Q: The target is a DUF721 domain-containing protein from a Chloroflexota bacterium.

Target sequence: MRSVGAALPKALTSLGIARRTREAQALWLWPQVVGEPVARETRALKLTGGTLLVTASSPALAHQLHLERGMLIARLNERIGVPAVREIRFRQSSA

Starting minibinder: SREEEVERFLEGFAKELEDIYNAPPEEGETEKESLDKKFNKQFNLFEKKLEEAISLGFSAEQLERVGDVYFKFAERLIEERRRQ

Predicted structure:
Amino acid sequence: MRSVGAALPKALTSLGIARRTREAQALWLWPQVVGEPVARETRALKLTGGTLLVTASSPALAHQLHLERGMLIARLNERIGVPAVREIRFRQSSA
Amino acid sequence: SREEEVERFLEGFAKELEDIYNAPPEEGETEKESLDKKFNKQFNLFEKKLEEAISLGFSAEQLERVGDVYFKFAERLIEERRRQ
């Protein structure tokens, strides 16, 4: 049994499929990593160049999650199985 | 023709993904557990389909189309989880 994220054939890494797969996994795992209360107030939008873009419902929440980003990155990558996420950028969702 | 073979392959793959997506929760499963199973099943199917497509001689462009079918369904599950 393989972990989420570890399974793509090596021959396909140059086709961008691995990158898109890592993005899907990061977006999928975000609610599990942050937990239900925070998950309802945030949304992971995309993973580009190792940077996960996340919106938060308030500046205070965005600031708190920014302080915790190292732990969040570690938890995401542990579940993905590779260091797909290098940074998280938080911004406030628009009204 | 070769393009017709690829289209049938993609249609079959999409049908299998749709069947997974539409499966009702099993008895005793929470909605969250059911979604987790769907994501895992669709990913496992994607791996299998990529291996099959490679063995059938799909070009890089055709393999990317296999990916496009999968990512459409992955996005649907991600959005569904977001709504919960």

A: Every structure and outcome here is predicted by computer, not measured in an experiment.

Q: The first candidate carries G67A in the binder's helix 3, where the glycine has no consistent contact with the target. What happens?

A: The mutation is predicted to be neutral, so the starting design remains the incumbent. Alanine rests against target I17, but that small contact seems to add little.

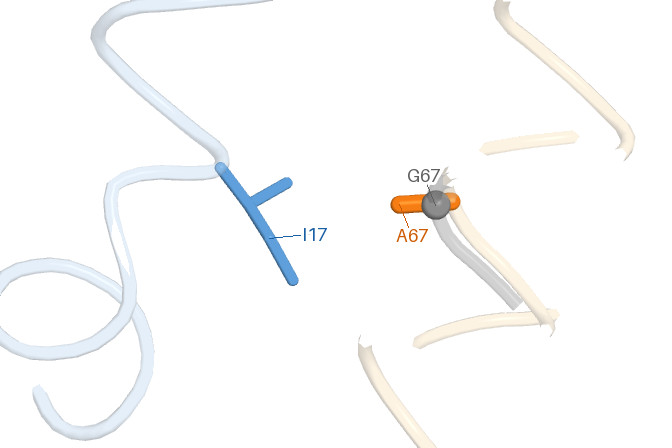
G67A beside target I17, with the old side chain gray, the new one orange and target residues blue. The close-ups each come from a single predicted structure, whose polar contacts are dashed; the description keeps to bonds found in a majority of the models.

Q: Further along helix 3, L77 lies against target W28. What about L77V?

A: It is predicted to weaken binding and is dropped. Valine still meets W28, but being shorter and branched near the backbone, it may cover the ring less well and suit the helix less.

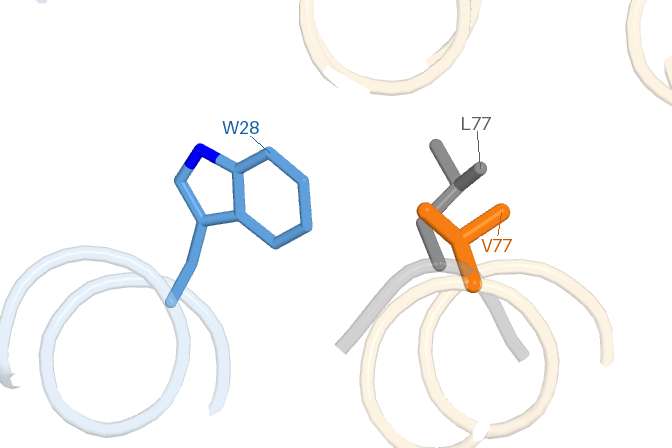
L77V beside target W28.

Q: Next is F39S+D68E+I78V. F39 in helix 2 contacts target W28. In helix 3, D68 forms a salt bridge with target R20, and I78 sits against target A24, L27 and W28.

A: This candidate is far less likely to bind, by the model, and has no reliable placement on the target. Shrinking two hydrophobic side chains around W28 is a plausible cause, though the mutations cannot be judged separately.

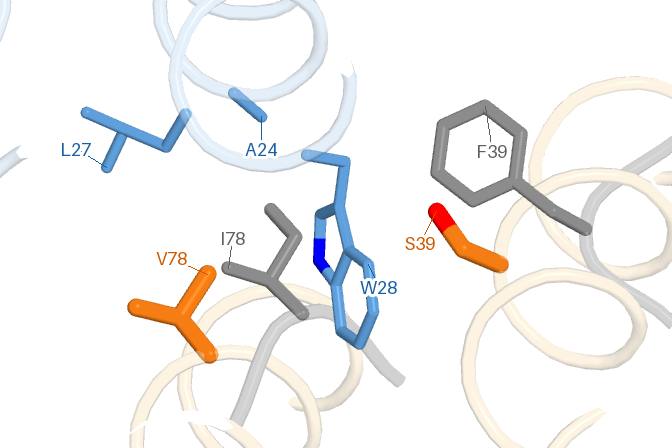
I78V and F39S with target A24, L27 and W28.

Q: F39M+E47P+L50N lies wholly in helix 2. F39 meets target W28, E47 pairs with target R2 and touches A7, and L50 contacts target L12 and I17. How does it fare?

A: The modelled interaction gets much weaker, and the new contacts are uncertain. Proline may disrupt the helix, while asparagine puts a polar group where leucine faces a hydrophobic patch.

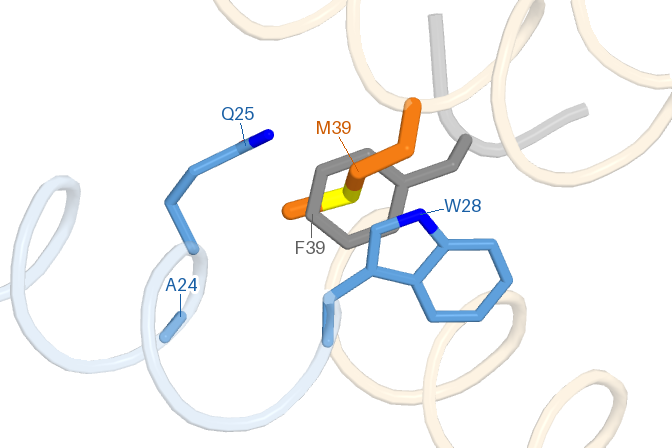
F39M with target A24, Q25 and W28.

Q: And F39H+E51K+F71Y? In helix 2, F39 contacts target W28 and E51 grazes target P9. F71 in helix 3 lies across target I17, R20 and T21.

A: It is predicted to be strongly deleterious. H39 touches and hydrogen-bonds to target W28, K51 has no lasting contact, and Y71 meets target R20 and A24 while hydrogen-bonding to E23. Binder F46 shifts from target I17 to L12. The new hydrogen bonds may not repay the lost cover over I17.

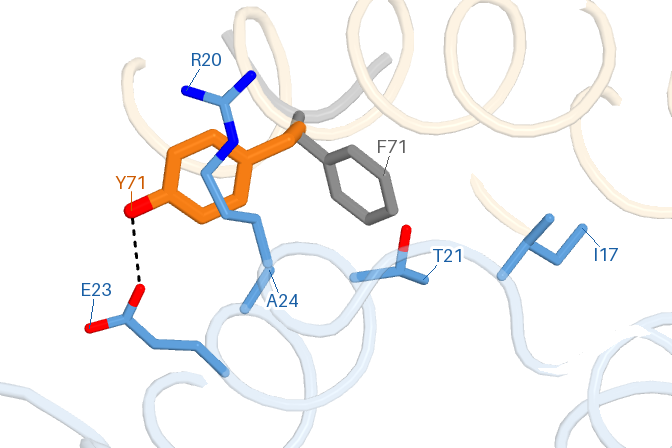
F71Y with target I17, R20, T21, E23 and A24.

Q: What does L63K do? This helix 3 leucine rests on target L15.

A: It is predicted to strengthen binding, and this candidate becomes the incumbent. Lysine only brushes target I17, so the contacts do not explain the gain.

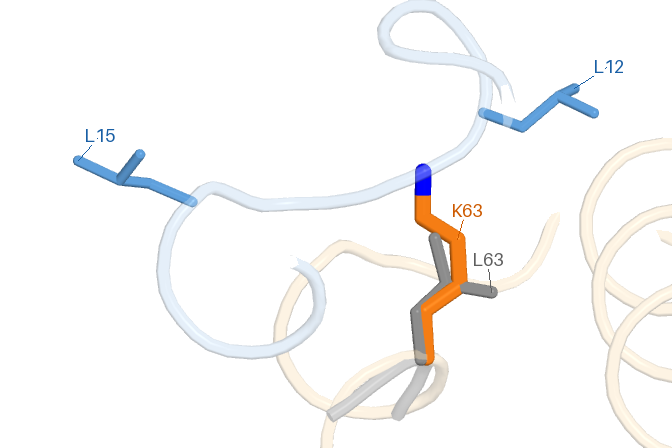
L63K with target L12 and L15.

Q: With K63 in place, what about F43Y+E51M+F71Y? In helix 2, F43 contacts target L8 and T21, and E51 now meets target L12. F71 covers target I17, R20 and T21.

A: The set is predicted to diminish binding sharply. Y43 keeps only target T21, Y71 keeps only target R20, and M51 grazes target A11. The added hydroxyls may fit poorly near hydrophobic L8 and I17 on the target, and new salt bridges elsewhere apparently cannot compensate.

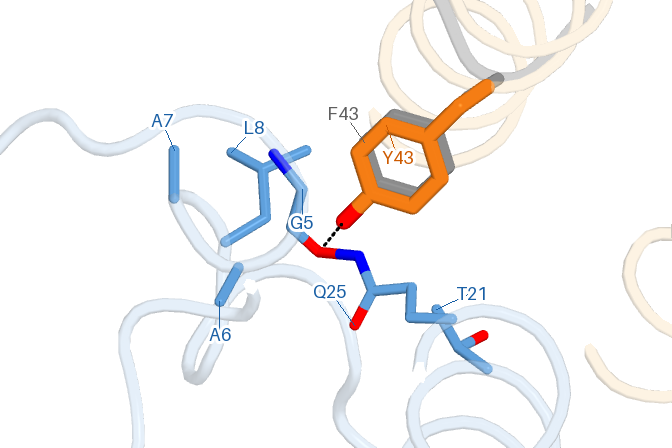
F43Y with nearby target residues, including L8, T21 and Q25.

Q: I78 sits against target A24, L27 and W28. How does I78F do?

A: The modelled interaction gets weaker. Phenylalanine meets the same residues, while binder R82 loses its contact with target R43. The larger ring may shift the helix, though contacts also appear elsewhere, leaving the cause unclear.

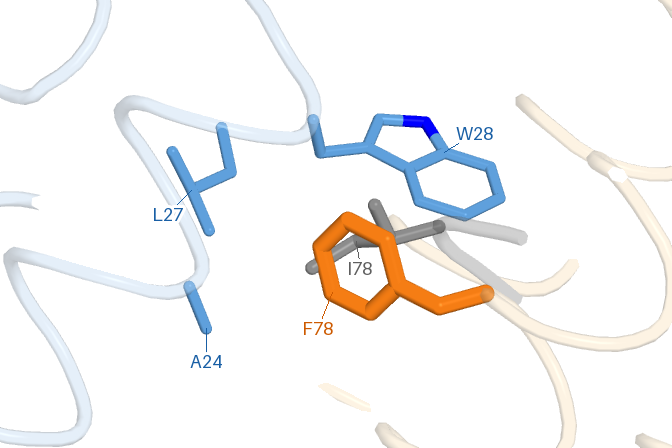
I78F with target A24, L27 and W28.

Q: Near the end of helix 3, R81 hydrogen-bonds to the backbone of target W28 and lies against W28, P31 and Q32. What about R81H?

A: This mutation is predicted to be deleterious. Histidine keeps those neighbours but loses the hydrogen bond, probably because it lacks arginine's reach.

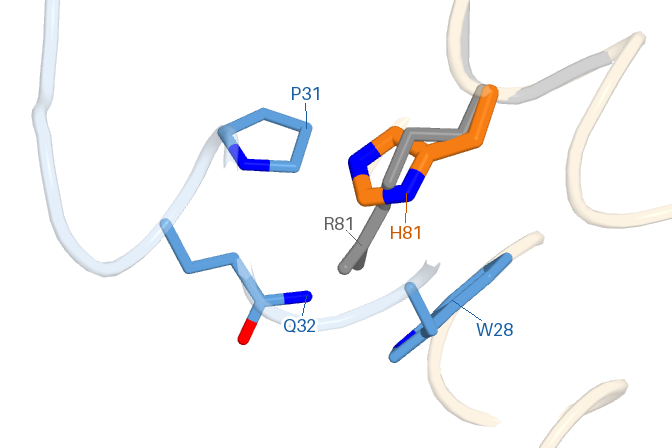
R81H with target W28, P31 and Q32.

Q: F43A+I54L+R81I replaces that same arginine, along with F43, which meets target L8 and T21, and I54 in helix 2, which meets target L12. What follows?

A: Binding becomes much less likely, by the model. A43 just grazes target G5, L54 moves to target A11, and I81 only skims target W28 and P31. Binder I78 also loses W28, so packing seems to loosen at both ends of the interface.

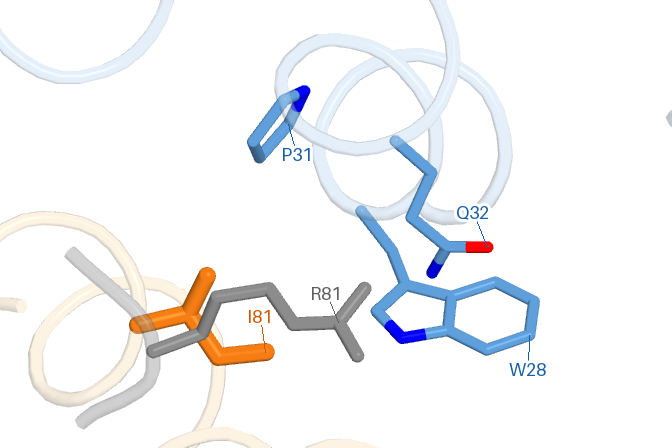
R81I with target W28, P31 and Q32.

Q: Consider F39Y+D68W+I78M. F39 and I78 flank target W28, with I78 also on target A24 and L27, and D68 pairs with target R20.

A: It is predicted to weaken binding greatly, with no dependable bound arrangement. Tryptophan cannot replace the salt bridge, and the other mutations may disturb the fit around W28.

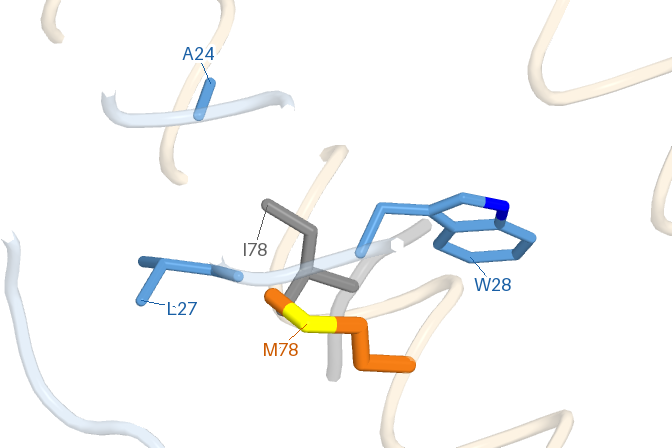
I78M with target A24, L27 and W28.

Q: D36 in helix 2 lightly touches target W28 and Q32. What does D36G do?

A: The modelled interaction is about unchanged, so the incumbent stays. Glycine still grazes W28, and binder E79 gains a salt bridge with target R43. The aspartate seems to contribute little in this design.

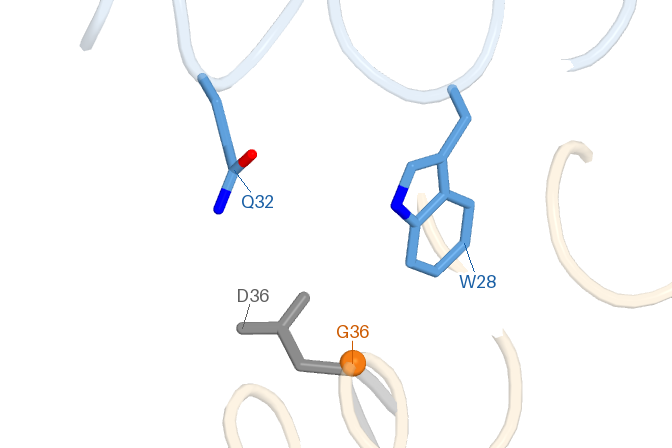
D36G with target W28 and Q32.

Q: And D36N, at that same lightly touching position?

A: It is predicted to be neutral and is not kept. Asparagine brushes target W28 and Q32 too, suggesting that the charge matters little here.

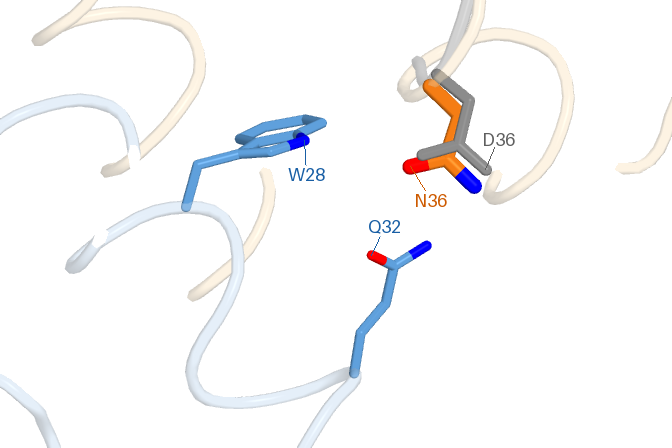
D36N with target W28 and Q32.

Q: E64M+I78N+R81M is all in helix 3. E64 skims target S14 and I17, I78 contacts target A24, L27 and W28, and R81 bonds to the backbone of W28. What is the result?

A: The combination is predicted to be highly deleterious, and the binder cannot be placed with confidence. A polar residue at 78 and the loss of arginine's hydrogen bond could both undermine the grip around target W28.

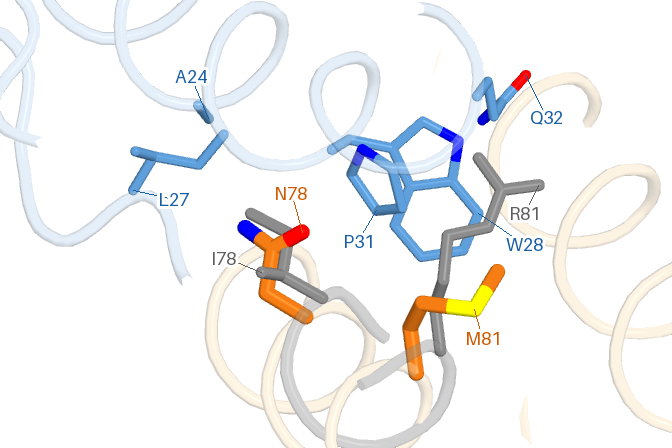
I78N and R81M with target A24, L27, W28, P31 and Q32.

Q: What about R81E alone, reversing the charge of the residue that meets target W28, P31 and Q32?

A: It is predicted to diminish binding. Glutamate still contacts W28 and P31 but cannot donate a hydrogen bond to a backbone carbonyl. As with histidine, the missing bond is a likely reason.

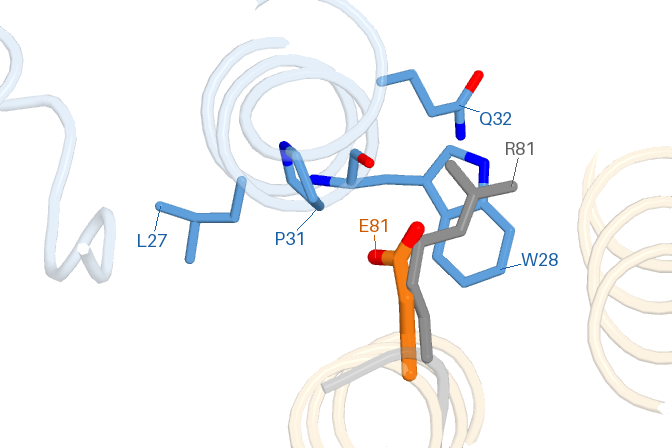
R81E with target L27, W28, P31 and Q32.

Q: How does D36P+E64K+F71Y fare? D36 grazes target W28 and Q32, E64 grazes target S14 and I17, and F71 covers target I17, R20 and T21.

A: The modelled interaction gets far weaker, leaving no trustworthy contacts to read. Proline may distort helix 2, and lysine may repel target R20. Every candidate with F71Y fares badly, but none isolates it.

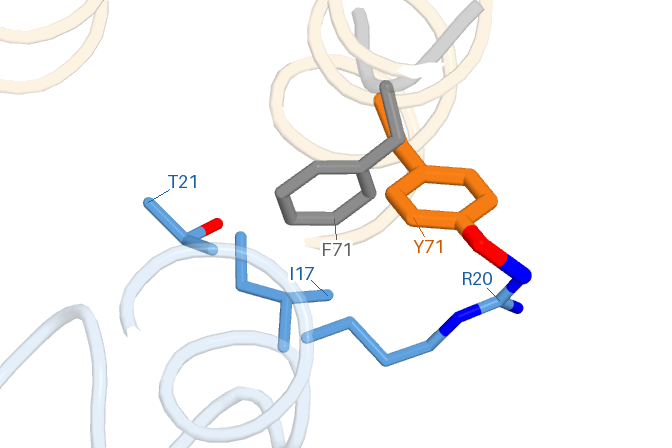
F71Y with target I17, R20 and T21.

Q: And F39W+D68L+I78M, which changes the residues flanking target W28 and the partner of target R20?

A: This candidate is less likely to bind, by the model. W39 meets target A24, Q25 and W28 and hydrogen-bonds to Q25, but L68 only brushes R20, and M78 loses A24. Losing the salt bridge may outweigh the added contacts.

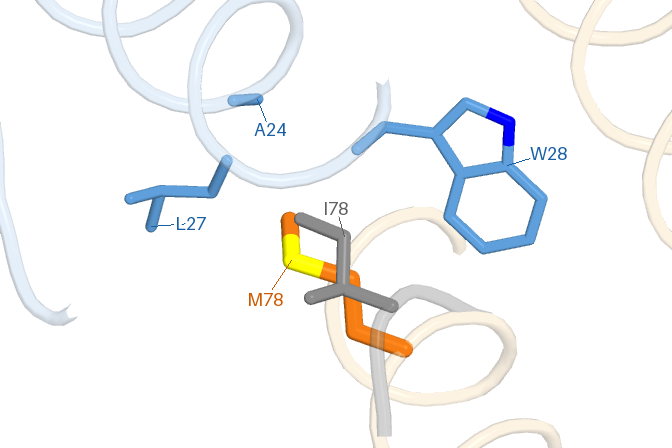
I78M with target A24, L27 and W28.

Q: What about A74V+I78F+R82D in helix 3? A74 grazes target A24, I78 contacts target A24, L27 and W28, and R82 lies against target R43, a like charge.

A: It is predicted to boost binding and becomes the incumbent. V74 and F78 keep the same neighbours, while D82 forms a salt bridge with R43. Binder D36 gains a hydrogen bond to target W28, and binder R81 gains one to the backbone of target L27. Turning repulsion into attraction plausibly helps, since I78F alone is predicted to be deleterious, but no candidate isolates R82D or A74V.

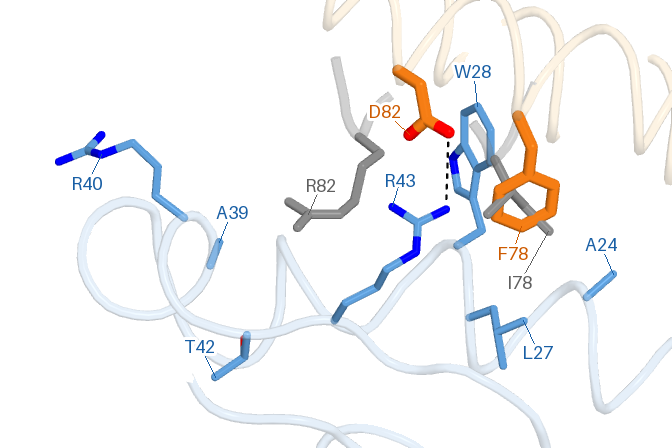
I78F and R82D with nearby target residues, including A24, L27, W28 and R43.

Q: Which design is best overall?

A: The one carrying L63K+A74V+I78F+R82D, which is predicted to bind more strongly than the start.

Final sequence: SREEEVERFLEGFAKELEDIYNAPPEEGETEKESLDKKFNKQFNLFEKKLEEAISLGFSAEQKERVGDVYFKFVERLFEERDRQ

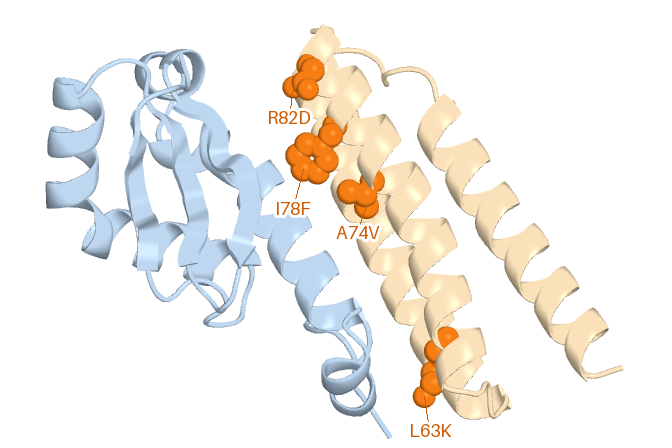
The final complex, with the target pale blue, the binder pale orange and side chains that differ from the start as orange spheres.

Q: What does this target want from a binder?

A: The predictions favor hydrophobic side chains around target W28, supplied by binder L35, F39, L77 and F78, with phenylalanine at 78 favored only alongside V74 and D82. They also favor arginine at binder position 81, long enough to hydrogen-bond to the target backbone. Binder F43, F46, L50 and F71 provide nonpolar cover around target L12, I17 and T21. Opposite charges complete the interface, with binder D68, D82 and K32 facing target R20, R43 and E36 respectively. Lysine is preferred to leucine at binder position 63, for unclear reasons.

The predictions disfavor shortening binder L77 to valine or giving up the backbone bond of R81. Less certainly, since the evidence comes from combined mutations, they argue against prolines in helix 2, small or polar replacements at the main hydrophobic positions, tyrosine at 71 and losing the acid at 68.